# Shaping a minibinder for an AraC-type domain

The target was a bacterial AraC-type arabinose-binding/dimerisation domain-containing protein.

Target sequence: MTTYKHTAEEADRFNKHGIDLTVYGQDDPSATVVRVNVERGHFQEFFNVRSSYIYYVVSGQGVFYLNGEAVTVGATDLITVPPNTRIHYFGSMEMVLTVAPAFNEQDERHVRFISESESPY

Starting minibinder: SGLTEEEAKAKRKEYDALFNELFQARRDGEITKAQFDKAFKELNEPYEKFVEENKEYLEYGAGF

Predicted structure:
């Protein structure tokens, strides 16, 4: 049976390191789609060795640090992060994240935890 | 450190939980910024040492 609609109620919803995540349970190897709510920042720096991380900013504003380069963002902006790029960000914003190909935790690399004091938000 | 791979990964999960609790406590207003900064430093210094000592086991598996 093919299921076309995936609701937030059915999704895996949790928070970690300053962000709230809604991870939809689609079974599609092409991509994983996640809703990300950010109050002050994502206080973990990481990178993925295989997948691109594509962030669409639905509302709010923030700053991404991509291999240390600061990139400011606001509503309707799109950020495309290729594999092997260190990511962290601060902000007050809601985003849709697409991980392509689909997320596999074995592709993720932890870099460091970040002090909340580093966030200007 | 003398830890096996299984022990290192389990300890990493314990640290992850402690960091998450710390971030949550600040977010919920249970501790002040100064209390957070002190607790973060005290948690993060041994954590970074632990990661360096066990990096052969801990390089992978970070998550979003």
């Amino acid at each position: 049976m093919t299921t076309y609609k995936h609701t937030a109620e059915e999704a895996d919803r949790f928070n970690k390191h300053g962000i709230d995540l809604t991870v939809y349970g689609q079974d599609d190897p092409s991509a994983t789609v996640v809703r990300v709510n950010v109050e002050r920042g994502h206080f973990q720096e990481f990178f993925n060795v295989r997948s691109s991380y594509i962030y669409y900013v639905v509302s709010g504003q923030g700053v991404f640090y991509l291999n240390g380069e600061a990139v400011t963002v606001g509503a309707t902006d799109l950020i495309t992060v290729p594999p092997n790029t260190r990511i962290h960000y601060f902000g007050s914003m809601e985003m849709v994240l697409t991980v392509a190909p689909a997320f596999n935790e074995q592709d993720e690399r932890h870099v460091r935890f970040i002090s909340e004091s580093e966030s200007p938000y | 450190s003398g830890l096996t791979e299984e022990e290192a990964k389990a300890k990493r999960k314990e640290y992850d939980a402690l960091f998450n609790e710390l971030f949550q406590a600040r977010r919920d207003g249970e501790i002040t910024k100064a209390q957070f900064d002190k607790a973060f430093k005290e948690l993060n210094e041994p954590y970074e040492k632990f990661v360096e000592e066990n990096k052969e086991y801990l390089e992978y598996g970070a998550g979003f």

Nothing was measured in a lab: every structure and outcome here is a computed prediction.

## The binder's tail and first helix

The first variant put tryptophan in place of Glu59, in the binder's C-terminal tail. If tested, it was expected to come out ahead of the starting design. Glu59 had rested against the target's Arg109. Tryptophan kept that contact and added a backbone hydrogen bond, while the binder's Tyr60 let go of the arginine. The binder's Phe64 also gained backbone hydrogen bonds to target Tyr55 and Tyr89, suggesting a better-seated tail. This variant became the template, the best design so far and the basis for further mutations.

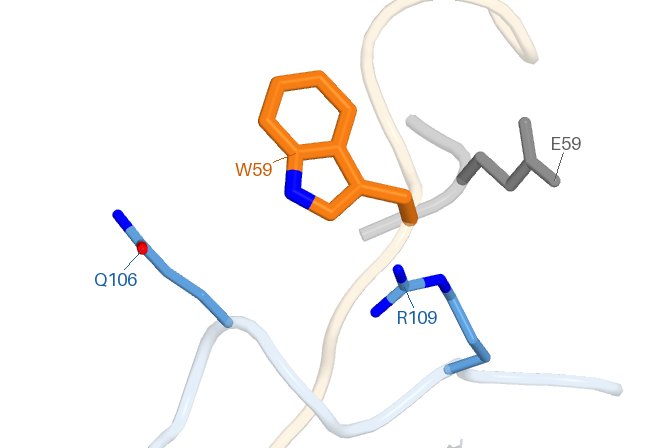
Tryptophan in place of Glu59 near target Gln106 and Arg109, with the old side chain gray, the new one orange and target residues blue. The close-ups each come from a single predicted structure, whose polar contacts are dashed; the text counts only contacts that most of the models share.

Next came glycine in place of Phe19 and valine in place of Arg27, both in the first helix. Following these mutations, the target was predicted to be bound far worse than by the template. Phe19 had lain against target Phe113, and Arg27 had formed salt bridges with target Asp20 and Glu39. The variant could not be placed reliably on the target. Removing either the ring or the charge could have been responsible.

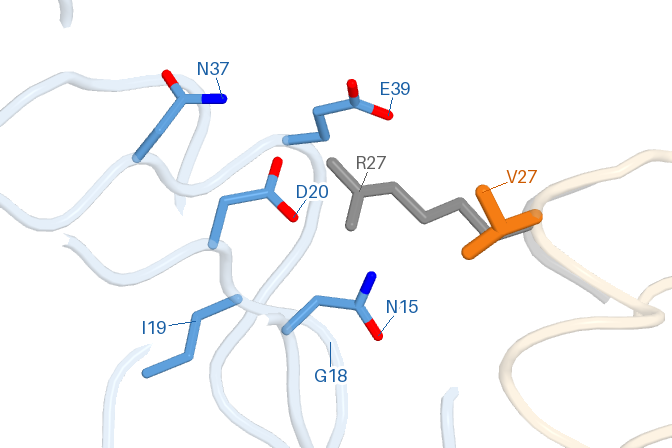
Valine in place of Arg27, laid onto the template's pose near target Asp20 and Glu39.

With alanine in place of Gly61 in the tail, the prediction was weaker binding. Glycine had made a backbone-to-backbone hydrogen bond with target Glu108, whereas alanine leaned on target His110 instead. Glycine can adopt backbone shapes that other residues find costly, and the bond may have depended on one.

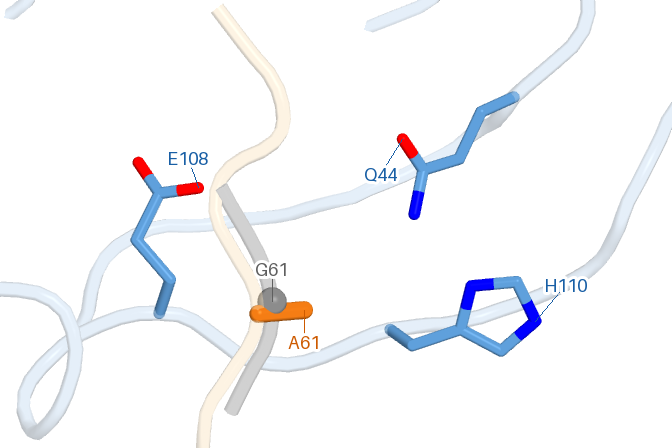
Alanine in place of Gly61, with target Gln44, Glu108 and His110.

With valine in place of Gly63, the binder was expected to bind much less tightly than the template. This glycine's backbone had hydrogen-bonded to target Lys16, His42 and Glu108. No dependable arrangement emerged for the variant, but a branched side chain plausibly fitted poorly where the backbone ran so close to the target.

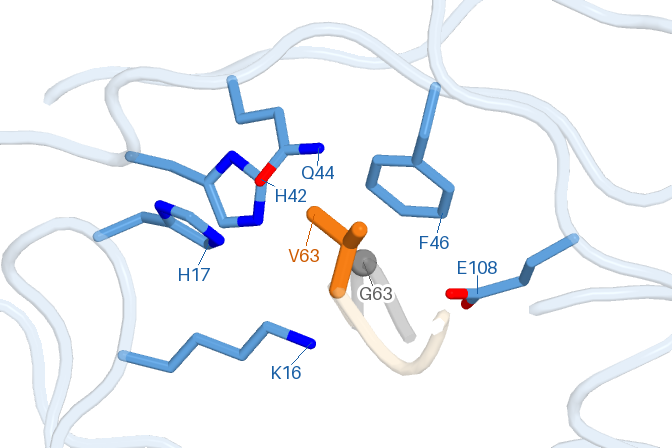
Valine in place of Gly63, with target Lys16, His42 and Glu108.

Glutamine in place of Arg27, in the first helix, appeared detrimental to predicted binding. The salt bridges to target Asp20 and Glu39 vanished, and the shorter, neutral side chain only grazed target Asn15, Gly18 and Arg40. The binder's Asp37 also lost its hydrogen bond to target Ser117. Giving up the charge pairing probably contributed, and the template stayed as it was.

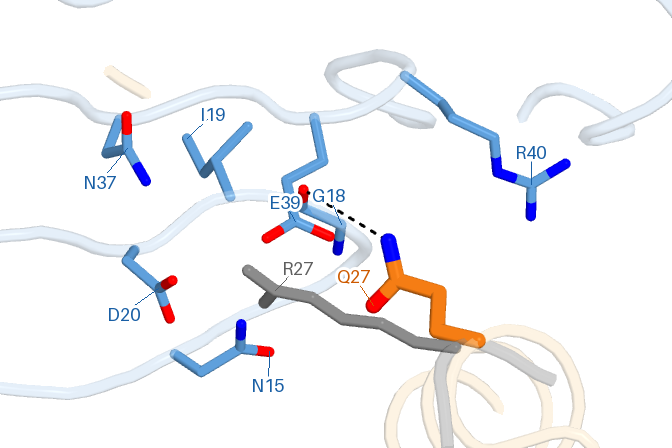
Glutamine in place of Arg27, with target Asp20, Glu39 and Arg40.

## Across the two helices

Glutamine in place of Arg27 was then paired with tyrosine in place of Phe36, in the second helix. Modelled engagement of the target intensified relative to the template. Gln27 merely brushed target Arg40. Tyr36, however, kept phenylalanine's contact with target Glu116, reached Ser115 and hydrogen-bonded to the Glu116 backbone. The binder's Asp16 and Asn20 also settled against target His17 as its Phe23 drew away.

Since glutamine alone had been a setback, the gain pointed to tyrosine, whose hydroxyl lets an aromatic ring bond to nearby backbone. Both mutations joined Trp59 in the new template.

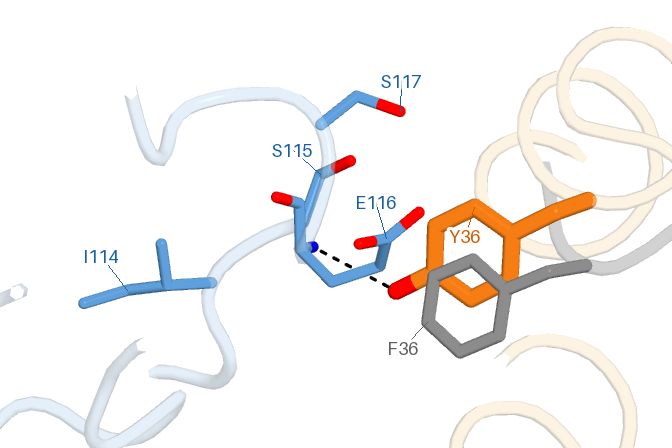
Tyrosine in place of Phe36, with target Ser115, Glu116 and Ser117.

## The tail's glycines

Alanine in place of Gly61 was repeated on this background. In a test, it was expected to finish behind the template. Alanine touched target Glu108 and His110 and made a backbone hydrogen bond to Gln44, but the backbone bond to Glu108 was again missing. The binder's Asp16 also lost its hold on target His17 and Phe113. The new contacts apparently did not repay those losses.

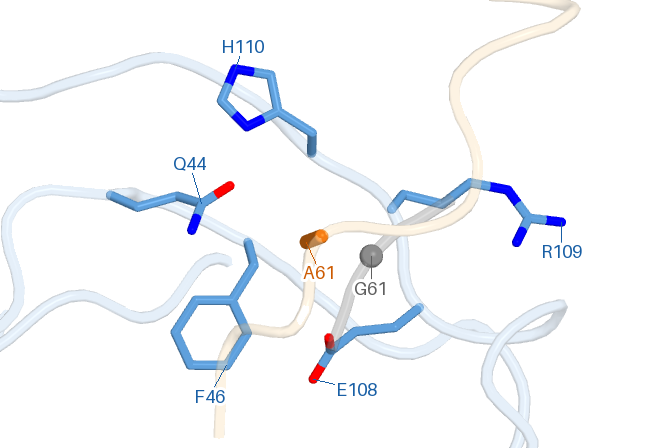
Alanine in place of Gly61, with target Gln44, Glu108 and His110.

Following a repeat of valine in place of Gly63, the target was predicted to be bound worse than by the template. This time the variant could be placed: valine kept the backbone bonds to target His42 and Glu108 and nestled against His42, Gln44 and Phe46. The cost may have lain in the first helix, where Arg12 lost packing against target His110, and Asp16 and Asn20 each lost a contact with target His17.

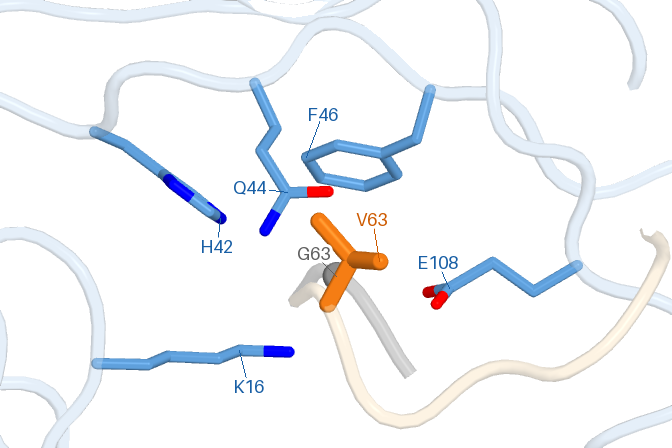
Valine in place of Gly63, with target His42, Gln44, Phe46 and Glu108.

For methionine in place of Gly61, the forecast was much weaker binding than the template's. Like alanine, it traded the backbone bond with target Glu108 for one with Gln44 and lay against His110. The binder's Asp16 and Asn20 lost packing against target His17. The longer side chain may have been harder to house, though the contacts did not explain the larger drop.

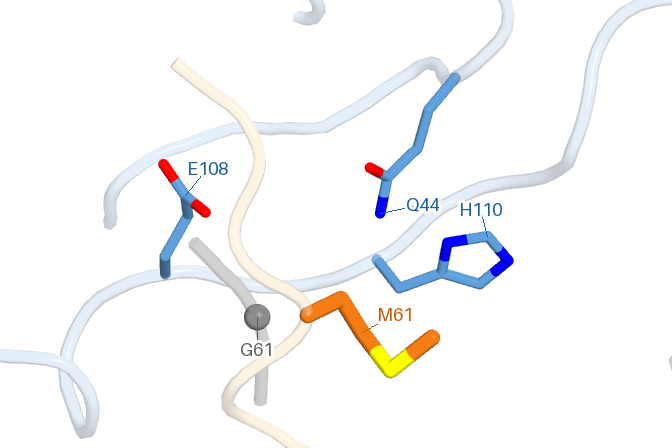
Methionine in place of Gly61, with target Gln44, Glu108 and His110.

With aspartate in place of Trp59 and glutamate in place of Gly61, the binder was expected to bind less tightly. In this template, Trp59 and Gly61 had paired their backbones with those of target His110 and Glu108, respectively. Asp59 found no lasting partner, Glu61 only skimmed target Gln44 and Glu105, and the binder's Ala62 and Gly63 each lost a backbone bond. The tail seemed to loosen, though neither mutation could be blamed alone.

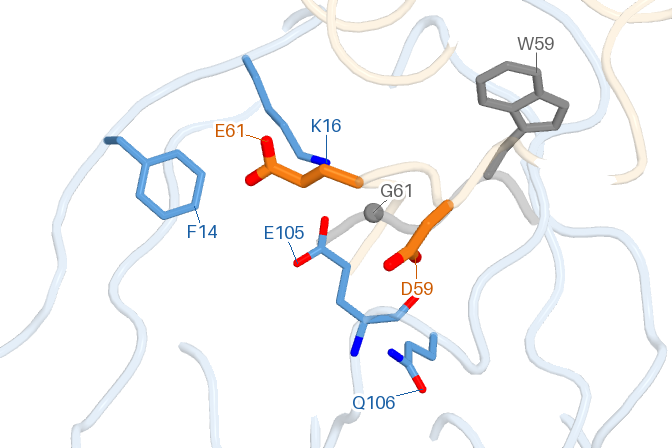
Aspartate in place of Trp59 and glutamate in place of Gly61, with the old binder laid onto the new pose near target Lys16, Glu105 and Gln106.

## Around target Phe113, His17 and Arg109

Valine in place of Phe19, in the first helix, appeared highly detrimental to predicted binding. Phenylalanine had met the target's Phe113, and the variant gave no trustworthy bound structure. Valine is hydrophobic too, so reach or ring shape probably mattered, a reading that also fitted the earlier variant carrying glycine here.

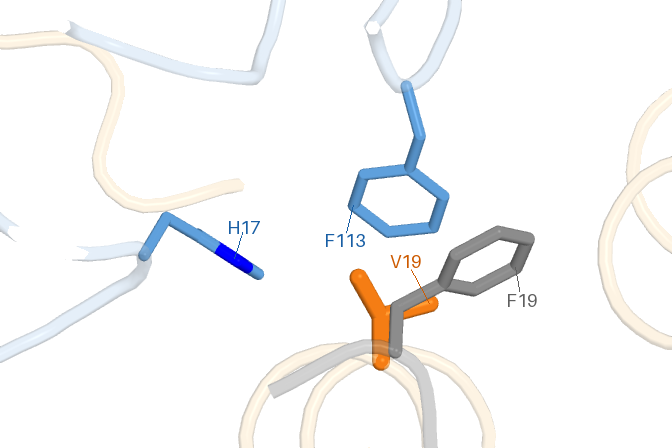
Valine in place of Phe19, with target His17 and Phe113.

Another variant combined tyrosine in place of Asn20, in the first helix, with tyrosine in place of Trp59, in the tail. Its computed engagement of the target persisted about unchanged. Tyr20 stayed against target His17 but swapped a hydrogen bond to that residue's backbone for one to Gln44. Tyr59 gave up the backbone bond to target His110 and rested on Gln106 and Arg109. Gains and losses may have cancelled, and neither mutation was kept.

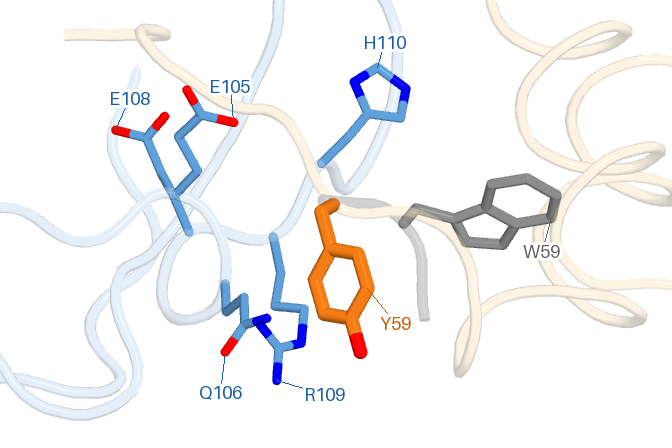
Tyrosine in place of Trp59, with target Gln106, Arg109 and His110.

Lysine in place of Trp59, if tested, was expected to fall far behind the template. Tryptophan had been bonded to the backbone of target His110, but the variant's position was too uncertain to read contacts from. A flexible, positive side chain may have been a poor substitute for a ring beside the target's positive Arg109.

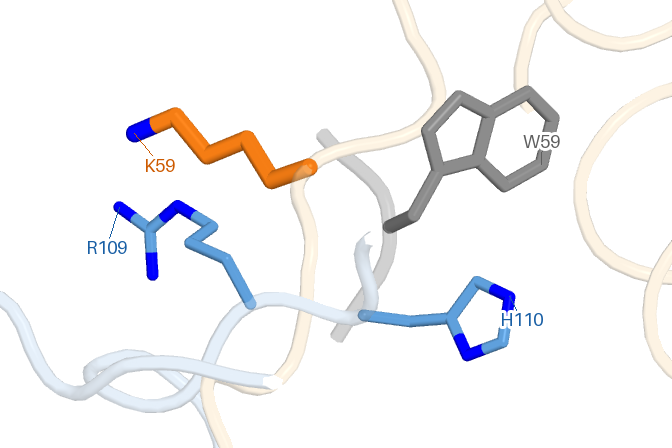
Lysine in place of Trp59, laid onto the template's pose near target Arg109 and His110.

## From the tail to the first helix

Following glycine in place of Ala62, the target was predicted to be bound about as well as by the template. Alanine had touched target Phe103 and made backbone bonds to Lys16 and Glu108. Glycine made only glancing contacts, but neighbouring Gly63 picked up a bond to target Lys16, perhaps compensating. The template kept alanine.

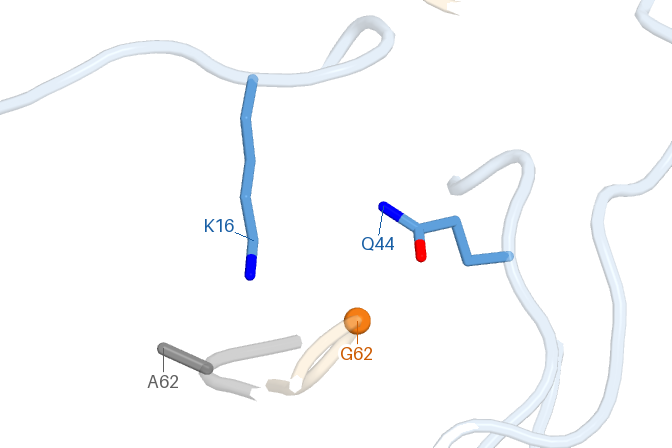
Glycine in place of Ala62, with the old binder laid onto the new pose near target Lys16 and Gln44.

The prediction for tyrosine in place of Arg26, in the first helix, was greatly weakened binding. Arginine had lain along target Glu116 and formed a salt bridge with it. No reliable complex emerged with tyrosine, so the missing positive charge was a likely but unconfirmed cause.

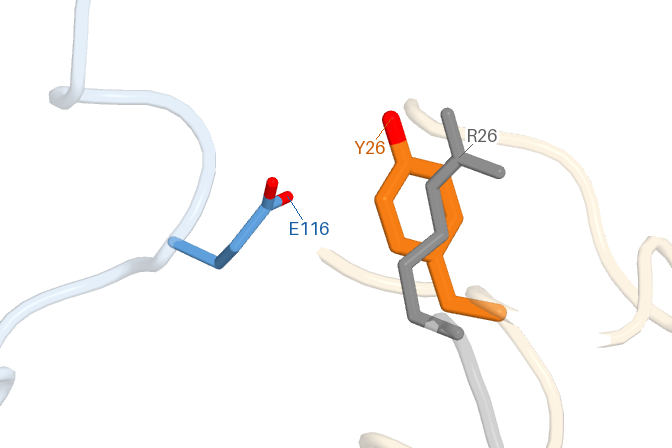
Tyrosine in place of Arg26, with target Glu116.

With phenylalanine in place of Arg12, earlier in the same helix, the binder was expected to bind more tightly than the template. Arginine had touched and hydrogen-bonded to target His110. Phenylalanine gave up the bond but lay against both His110 and Phe113, suggesting that this aromatic patch suited another ring. The binder's Gly63 also gained a backbone bond to target Lys16, while its Asp16 lost packing against target His17. The mutation was kept.

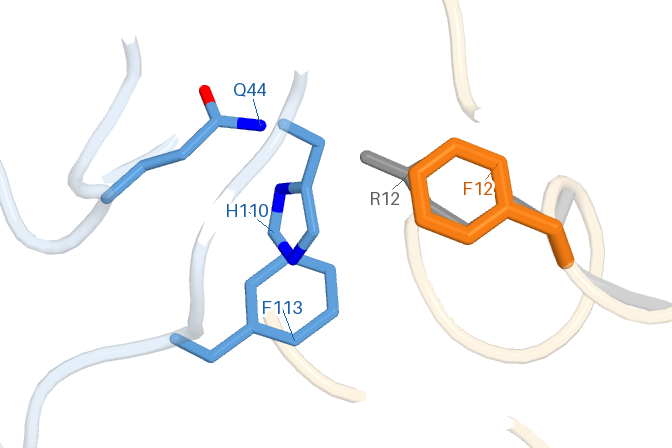
Phenylalanine in place of Arg12, with target Gln44, His110 and Phe113.

## The whole interface

That variant was the best overall, with predicted binding far better than the starting design's. It carried Phe12, Gln27, Tyr36 and Trp59.

Final sequence: SGLTEEEAKAKFKEYDALFNELFQARQDGEITKAQYDKAFKELNEPYEKFVEENKEYLWYGAGF

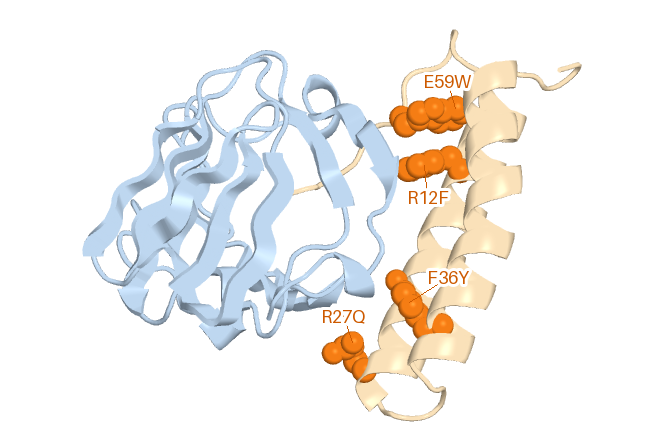
The final complex, with the target pale blue, the binder pale orange and side chains that differ from the start as orange spheres.

On the binder's helices, the predictions favored aromatic rings at positions 12 and 19, facing the target's His110 and Phe113 patch. Near target Glu116, they favored arginine at 26 for a salt bridge and tyrosine at 36 for a hydrogen bond. Gln27 travelled with Tyr36 but was unfavorable alone. The binder's Phe23, Phe40 and Tyr47 supplied further packing, and Phe64 sat among target Leu21, Val23, Val34, Leu97, Val99 and Phe103, although these four binder positions were never varied.

In the tail, the predictions favored an aromatic residue at 59, with the clearest support for tryptophan, and glycines at 61 and 63, whose backbones bonded to the target. Position 62 accepted alanine or glycine. They argued against side chains on Gly61 or Gly63, a charged residue at 59, a small residue at 19 and trading away the arginine at 26.